# A nanobody against Neuropilin-1a-like

The starting design is a 123-residue nanobody modelled on Neuropilin-1a-like from Clupeocephala.

Target sequence: MRSGLLLFLLTQVLSVSCLAQTDKCGDHIVVHAPDYLTSPGYPSAYLSSQLCRWVITAPEAGQRILINFNPHFDLEDRECKYDYVEVRDGVDESGQLVGKYCGKIAPSPVVSSGNQLFIKFVSDYETHGAGFSIRYEIFKTGESQNDSVMKSR

Starting nanobody: QVQLQESGGGLVQAGGSLRLSCTTSGLTLSNYDLSWFRQAPGEEREFVGAIFGISGSTDYADSVKGRFTISRDNAKNTFYLQMNSLKTEDTAVYYCAATKLPGGRNPEYYDYWGQGTQVTVSS

Both chains are numbered sequentially, not by an antibody scheme. All structures here are computed, so every effect on binding is a prediction rather than a measurement.

CDR3 makes most of the contacts, lying across the target's Lys24 to His28 stretch and the strand that carries Arg53. Asp33 of CDR1 meets the target's His28. In CDR2, Phe52 and Ile54 rest on the target's Val91 and Val30, respectively, and Asp59 sits near its Asp92. Each mutant is built on the running best and compared with it.

## The target's Asp92 and Lys24

The first mutant combines Asp59Leu and Pro107Gly. Asp59 lies close to the like charge of the target's Asp92, while Pro107 in CDR3 has no lasting contact. Together the substitutions are predicted to strongly disfavor binding, and the nanobody finds no reliable placement. Any relief of charge repulsion may be outweighed by a greasy leucine beside an acid or by a looser loop at the glycine.

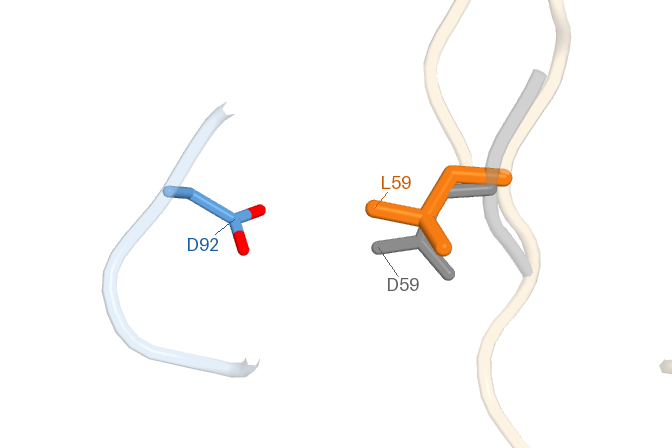
Asp59Leu near the target's Asp92, overlaid on the earlier pose, with the old side chain gray, the new one orange and target residues blue. The close-ups each come from a single predicted structure, whose polar contacts are dashed; the text follows the consensus of the predictions, so the two can differ.

Asp111Tyr replaces the CDR3 acid that forms a salt bridge with the target's Lys24. On the modelled evidence, it is a large loss for binding. No dependable complex emerges, probably because a bulky, neutral ring cannot pair with lysine as a carboxylate does.

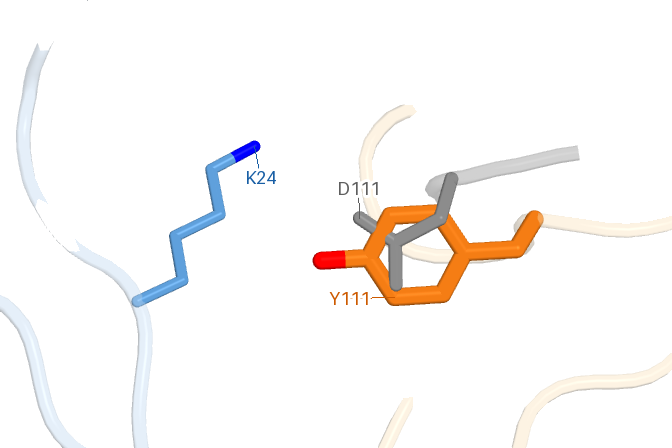
Asp111Tyr beside the target's Lys24.

Asp111Arg puts a positive charge at the same salt-bridging position. The substitution sharply reduces predicted affinity, and the binding geometry is again uncertain. Arginine would be expected to repel the target's Lys24, although the tyrosine result suggests that losing the acid may be damaging enough.

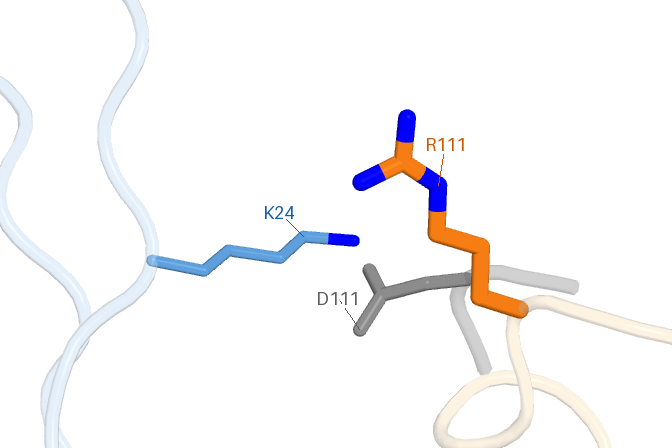
Asp111Arg and the target's Lys24.

## The target's Arg53 and Lys24

Ser55Leu comes with Tyr109Gln. Ser55 in CDR2 grazes the target's Gln116. Tyr109 in CDR3 lies against the target's Leu51, Arg53 and Glu93, with a hydrogen bond to Glu93 and a backbone hydrogen bond to Arg53. Once both are in the sequence, affinity is expected to be much lower. The model cannot settle on a pose. Losing the broad aromatic ring is the likelier cause, but the leucine may share the blame.

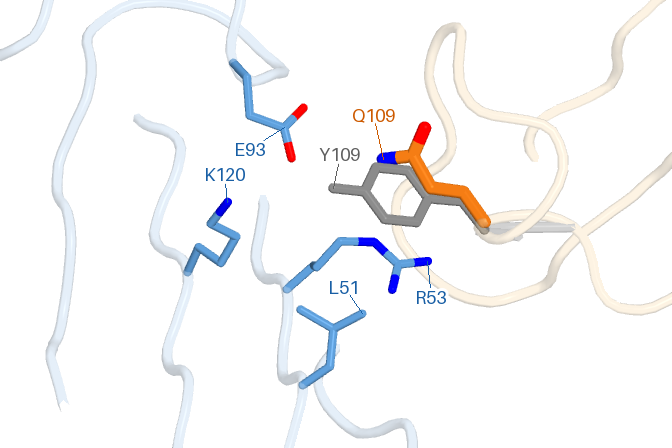
Tyr109Gln, overlaid on the earlier pose, among the target's Leu51, Arg53, Glu93 and Lys120.

Tyr110Glu and Asp111Trp change neighbors in CDR3, the first brushing the target's Lys24 and the second salt-bridged to it. In the modelled complex, this mutant binds far less favorably than the running best. Its contacts cannot be assigned with confidence. An acid one position earlier apparently does not make up for a large indole in place of Asp111.

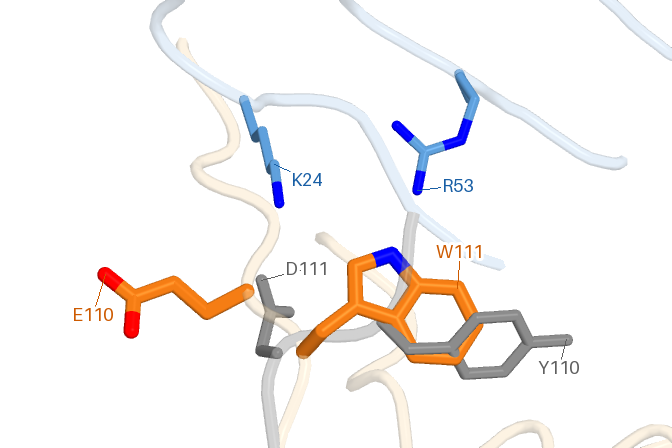
Tyr110Glu and Asp111Trp, overlaid on the earlier pose, near the target's Lys24 and Arg53.

Asn106Arg alters a CDR3 residue with no regular target partner, and is paired with Asp111Tyr at the salt bridge. The combination is predicted to weigh heavily against binding, with no trustworthy pose. Asp111Tyr does this alone, so the mutant shows only that the arginine offers no rescue.

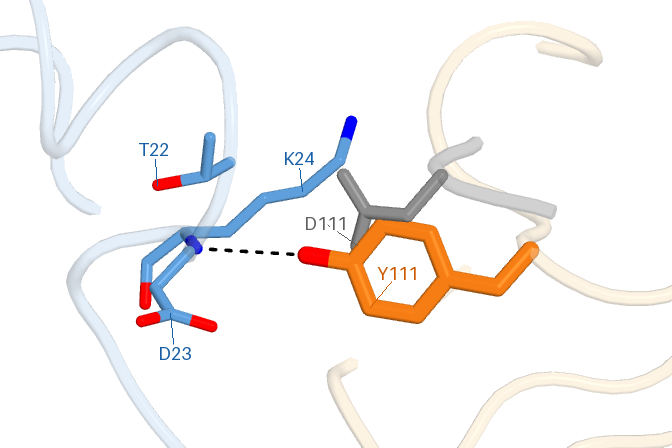
Asp111Tyr near the target's Thr22, Asp23 and Lys24.

Glu108Gln removes the charge from a CDR3 residue that makes a backbone hydrogen bond with the target's Lys24. By the calculation, it is a non-event for binding, and the running best stays as it is. Gln108 keeps the bond, which suggests that this contact does not need an acidic side chain.

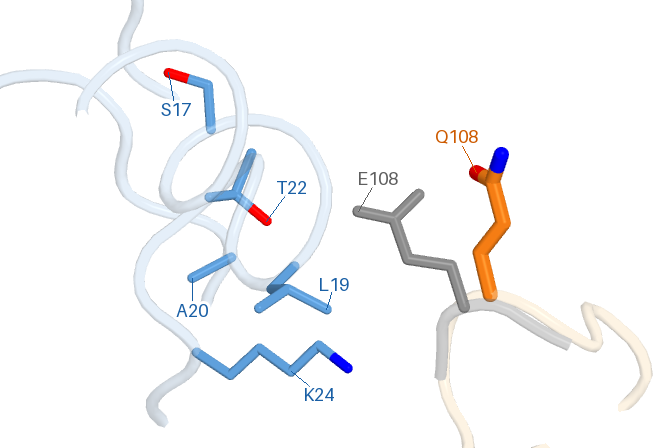
Glu108Gln with the target's Lys24, Thr22 and nearby N-terminal residues.

## The target's His28 and the neighboring strands

Pro102Phe changes a CDR3 residue nestled among the target's Asp27, His28, Arg53, Trp54 and Val55, with a backbone hydrogen bond to Arg53. The substitution greatly reduces computed affinity, and no convincing docked arrangement remains. Phenylalanine is probably too large for a niche that fits proline, and it also removes proline's restraint on the backbone.

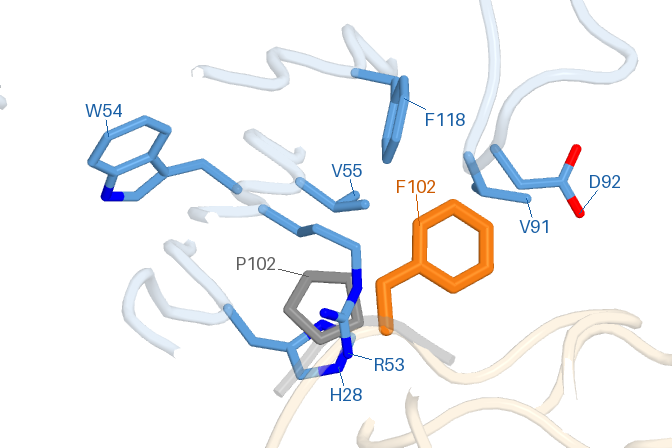
Pro102Phe, overlaid on the earlier pose, with target residues including His28, Arg53, Trp54 and Val55.

Asp33Met replaces the CDR1 residue that rests against the target's His28 and hydrogen-bonds to it. With methionine here, affinity is predicted to be far lower. The nanobody's position becomes uncertain, plausibly because the longer, nonpolar side chain is a poor hydrogen-bond partner for histidine.

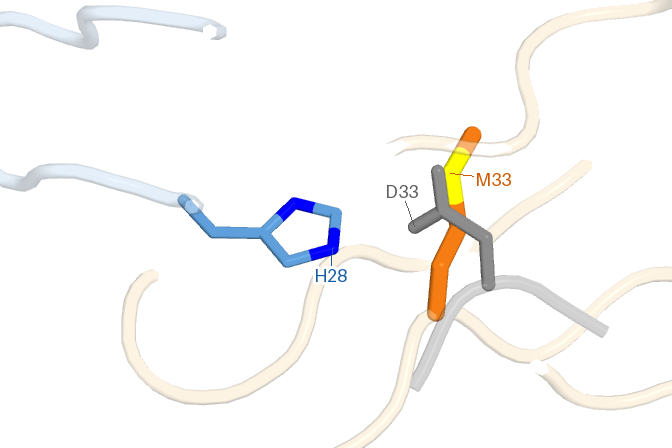
Asp33Met beside the target's His28.

Tyr109His and Tyr110Gln replace adjacent tyrosines, one spanning the target's Leu51, Arg53 and Glu93 and the other just reaching its Lys24. In simulations, the mutant binds much less favorably than the running best, and no clear pose results. Histidine may be too short to supply both the surface and the hydrogen bond of Tyr109, though the effect of Tyr110Gln cannot be separated out.

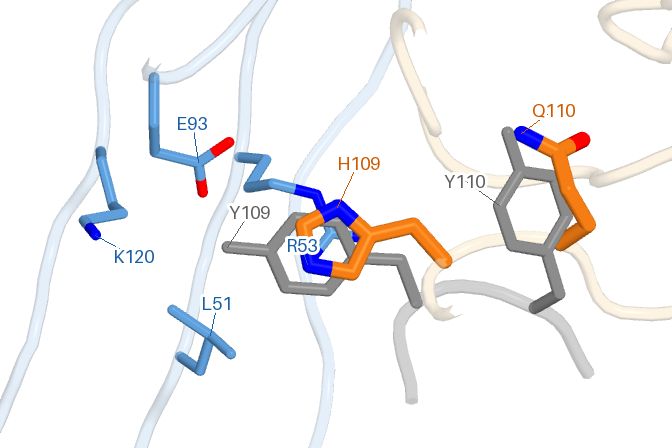
Tyr109His and Tyr110Gln with the target's Leu51, Arg53, Glu93 and Lys120.

Thr99Ser and Leu101Gly shrink two CDR3 side chains. Thr99 has no persistent contact, whereas Leu101 covers the target's Lys24, Cys25 and Gly26. The pair strongly disfavors binding in the model, leaving no well-defined complex. Glycine gives up the leucine's nonpolar surface, but either substitution could be responsible.

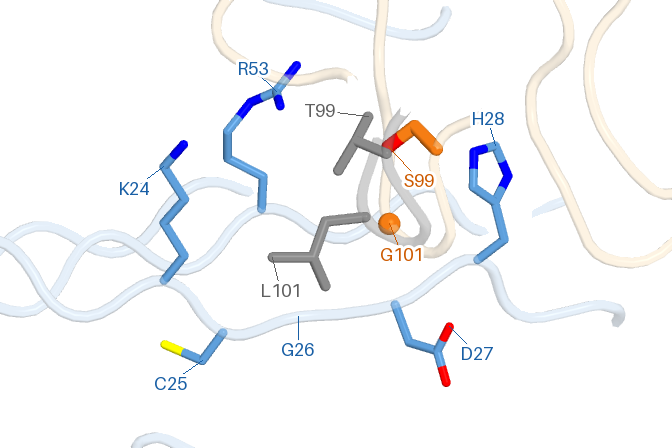
Thr99Ser and Leu101Gly near the target's Lys24 to His28 stretch and Arg53.

Lys100Arg exchanges basic residues at a CDR3 position that only skims the target's His28. As predicted, it makes no real difference to binding, and it is not carried forward. Arginine makes the same faint contact, so keeping the charge at this peripheral site seems to change little.

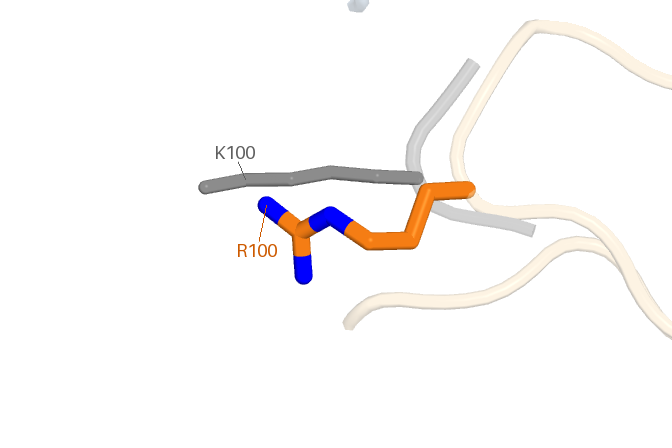
Lys100Arg, with no target residue near enough to be drawn.

Pro102His and Gly104Lys alter the proline seated between the target's His28 and Arg53 and a glycine that lightly touches its Asp92. These substitutions markedly reduce predicted affinity, and the pose is unresolved. Histidine may crowd the niche as phenylalanine seems to, and any attraction between the new lysine and the target's acidic loop does not compensate.

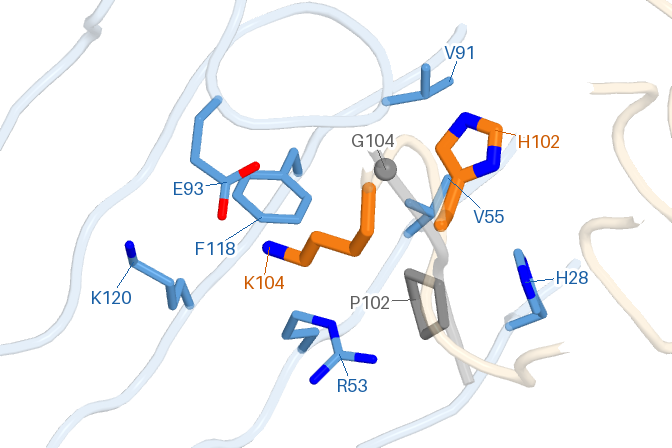
Pro102His and Gly104Lys, overlaid on the earlier pose, with target residues including His28, Arg53, Val55 and Glu93.

## The rim of the interface

Asn31Thr in CDR1 and Pro107Glu in CDR3 replace residues that have no consistent contact with the target. Once both are in the sequence, affinity is expected to be higher, and this mutant becomes the running best. Thr31 just reaches the target's His28, while Glu107 has no steady partner. These contacts do not explain the gain, and neither substitution can be credited alone.

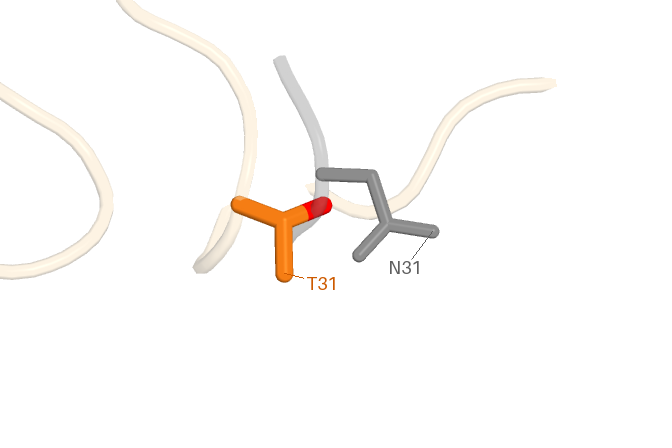
Asn31Thr, with no target residue close enough to appear.

Ser55Asp puts an acid at the CDR2 position that grazes the target's Gln116. In the computed complex, this mutant binds more favorably than the running best and takes its place, keeping Thr31 and Glu107. Asp55 hydrogen-bonds to Gln116, a likely source of the gain because a carboxylate readily accepts a bond from an amide. Elsewhere, the binder's Asp59 comes to rest against the target's Asp92, and its Ile54 loses a contact that the previous design makes with His28.

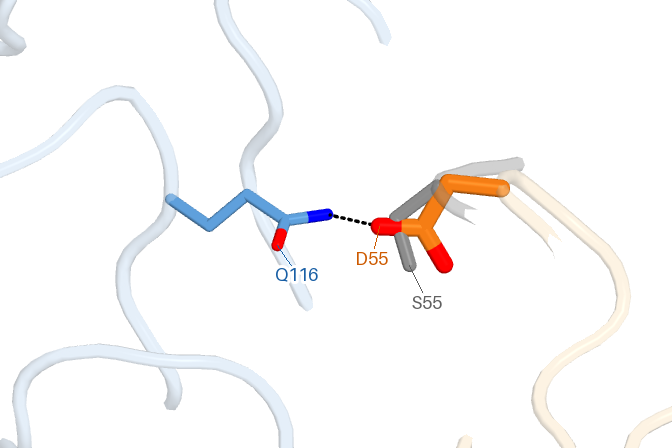
Ser55Asp beside the target's Gln116.

## CDR3 along the target's Lys24 to His28 stretch

Leu101Pro and Glu108Lys change the leucine covering the target's Lys24, Cys25 and Gly26 and the glutamate with a backbone hydrogen bond to Lys24. Together they are predicted to disfavor binding severely, and no credible pose is found. Proline could distort the loop, and the new lysine could repel Lys24, a cost that neutral glutamine would avoid.

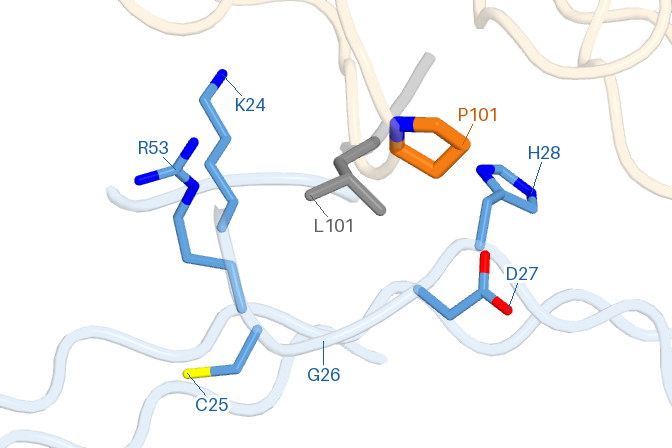
Leu101Pro with the target's Lys24 to His28 stretch and Arg53.

Leu101Tyr changes the same leucine, alongside Arg105Lys at a CDR3 residue that in the running best has a backbone hydrogen bond to the target's Glu93. The models make this pair a major loss for binding. Tyr101 still meets the target's Lys24 and Cys25 but misses Gly26, and Lys105 loses the bond, only brushing Asp92 and Ser94. In CDR2, Ile54 regains the target's His28, but Phe52 leaves Val91 and Asp92, and Asp55 loses its bond to Gln116. Either substitution may be shifting how the whole nanobody sits.

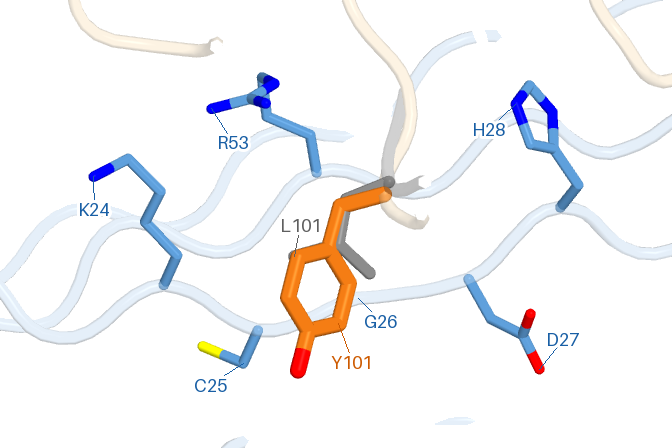
Leu101Tyr against the target's Lys24, Cys25 and Gly26, with Asp27, His28 and Arg53 also drawn.

Thr99Ser, now alone, removes a methyl group from a residue that in the running best has slight contact with the target's Arg53. The substitution substantially reduces predicted affinity. Ser99 keeps that light touch and the binder's Ile54 gains contacts with the target's His28 and Val30, so the contacts do not account for the loss. Threonine's branched side chain may help hold the base of CDR3 in shape. The earlier loss with Leu101Gly therefore cannot be pinned on the glycine.

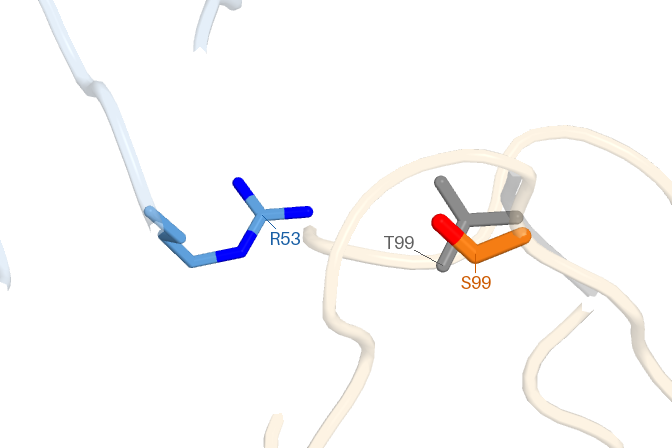
Thr99Ser near the target's Arg53.

## The resulting interface

The best design overall carries Asn31Thr, Ser55Asp and Pro107Glu. It is predicted to bind far better than the starting design, although its interface is modelled with only moderate confidence.

Final nanobody: QVQLQESGGGLVQAGGSLRLSCTTSGLTLSTYDLSWFRQAPGEEREFVGAIFGIDGSTDYADSVKGRFTISRDNAKNTFYLQMNSLKTEDTAVYYCAATKLPGGRNEEYYDYWGQGTQVTVSS

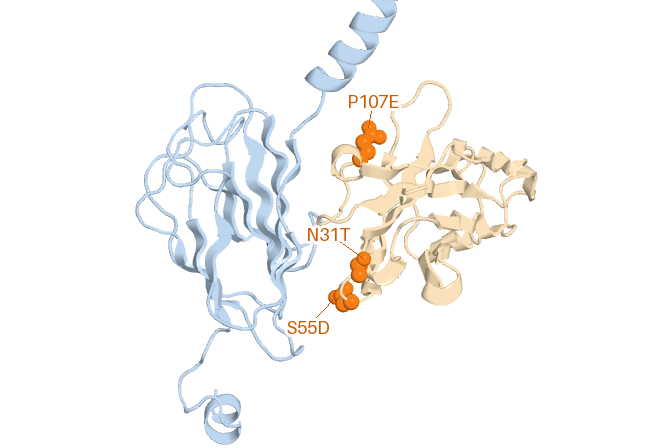
The whole final complex, with the target pale blue, the binder pale orange and the side chains that differ from the start as orange spheres.

## What this target wants from a binder

The predictions favor keeping the core and tuning the rim. Single substitutions point to an acid at binder position 111 for the target's Lys24, a compact proline at 102 between His28 and Arg53, and a hydrogen-bonding aspartate at 33 for His28. They also favor threonine at 99, despite its slight contact.

Tyr109 and Leu101 look worth keeping too, though both are changed only in double mutants. In the final model, Tyr109 lies on the target's Leu51 and Arg53 and hydrogen-bonds to Glu93 and Lys120, while Leu101 covers Lys24 to Gly26. Backbone hydrogen bonds tie binder positions 108 and 110 to Lys24, and position 105 to Glu93.

At the rim, the models favor aspartate at 55 facing the target's Gln116, and Thr31 with Glu107 as a pair. They tolerate arginine at 100 and glutamine at 108. They disfavor aromatic or basic residues at 111, bulky rings at 102, methionine at 33 and serine at 99.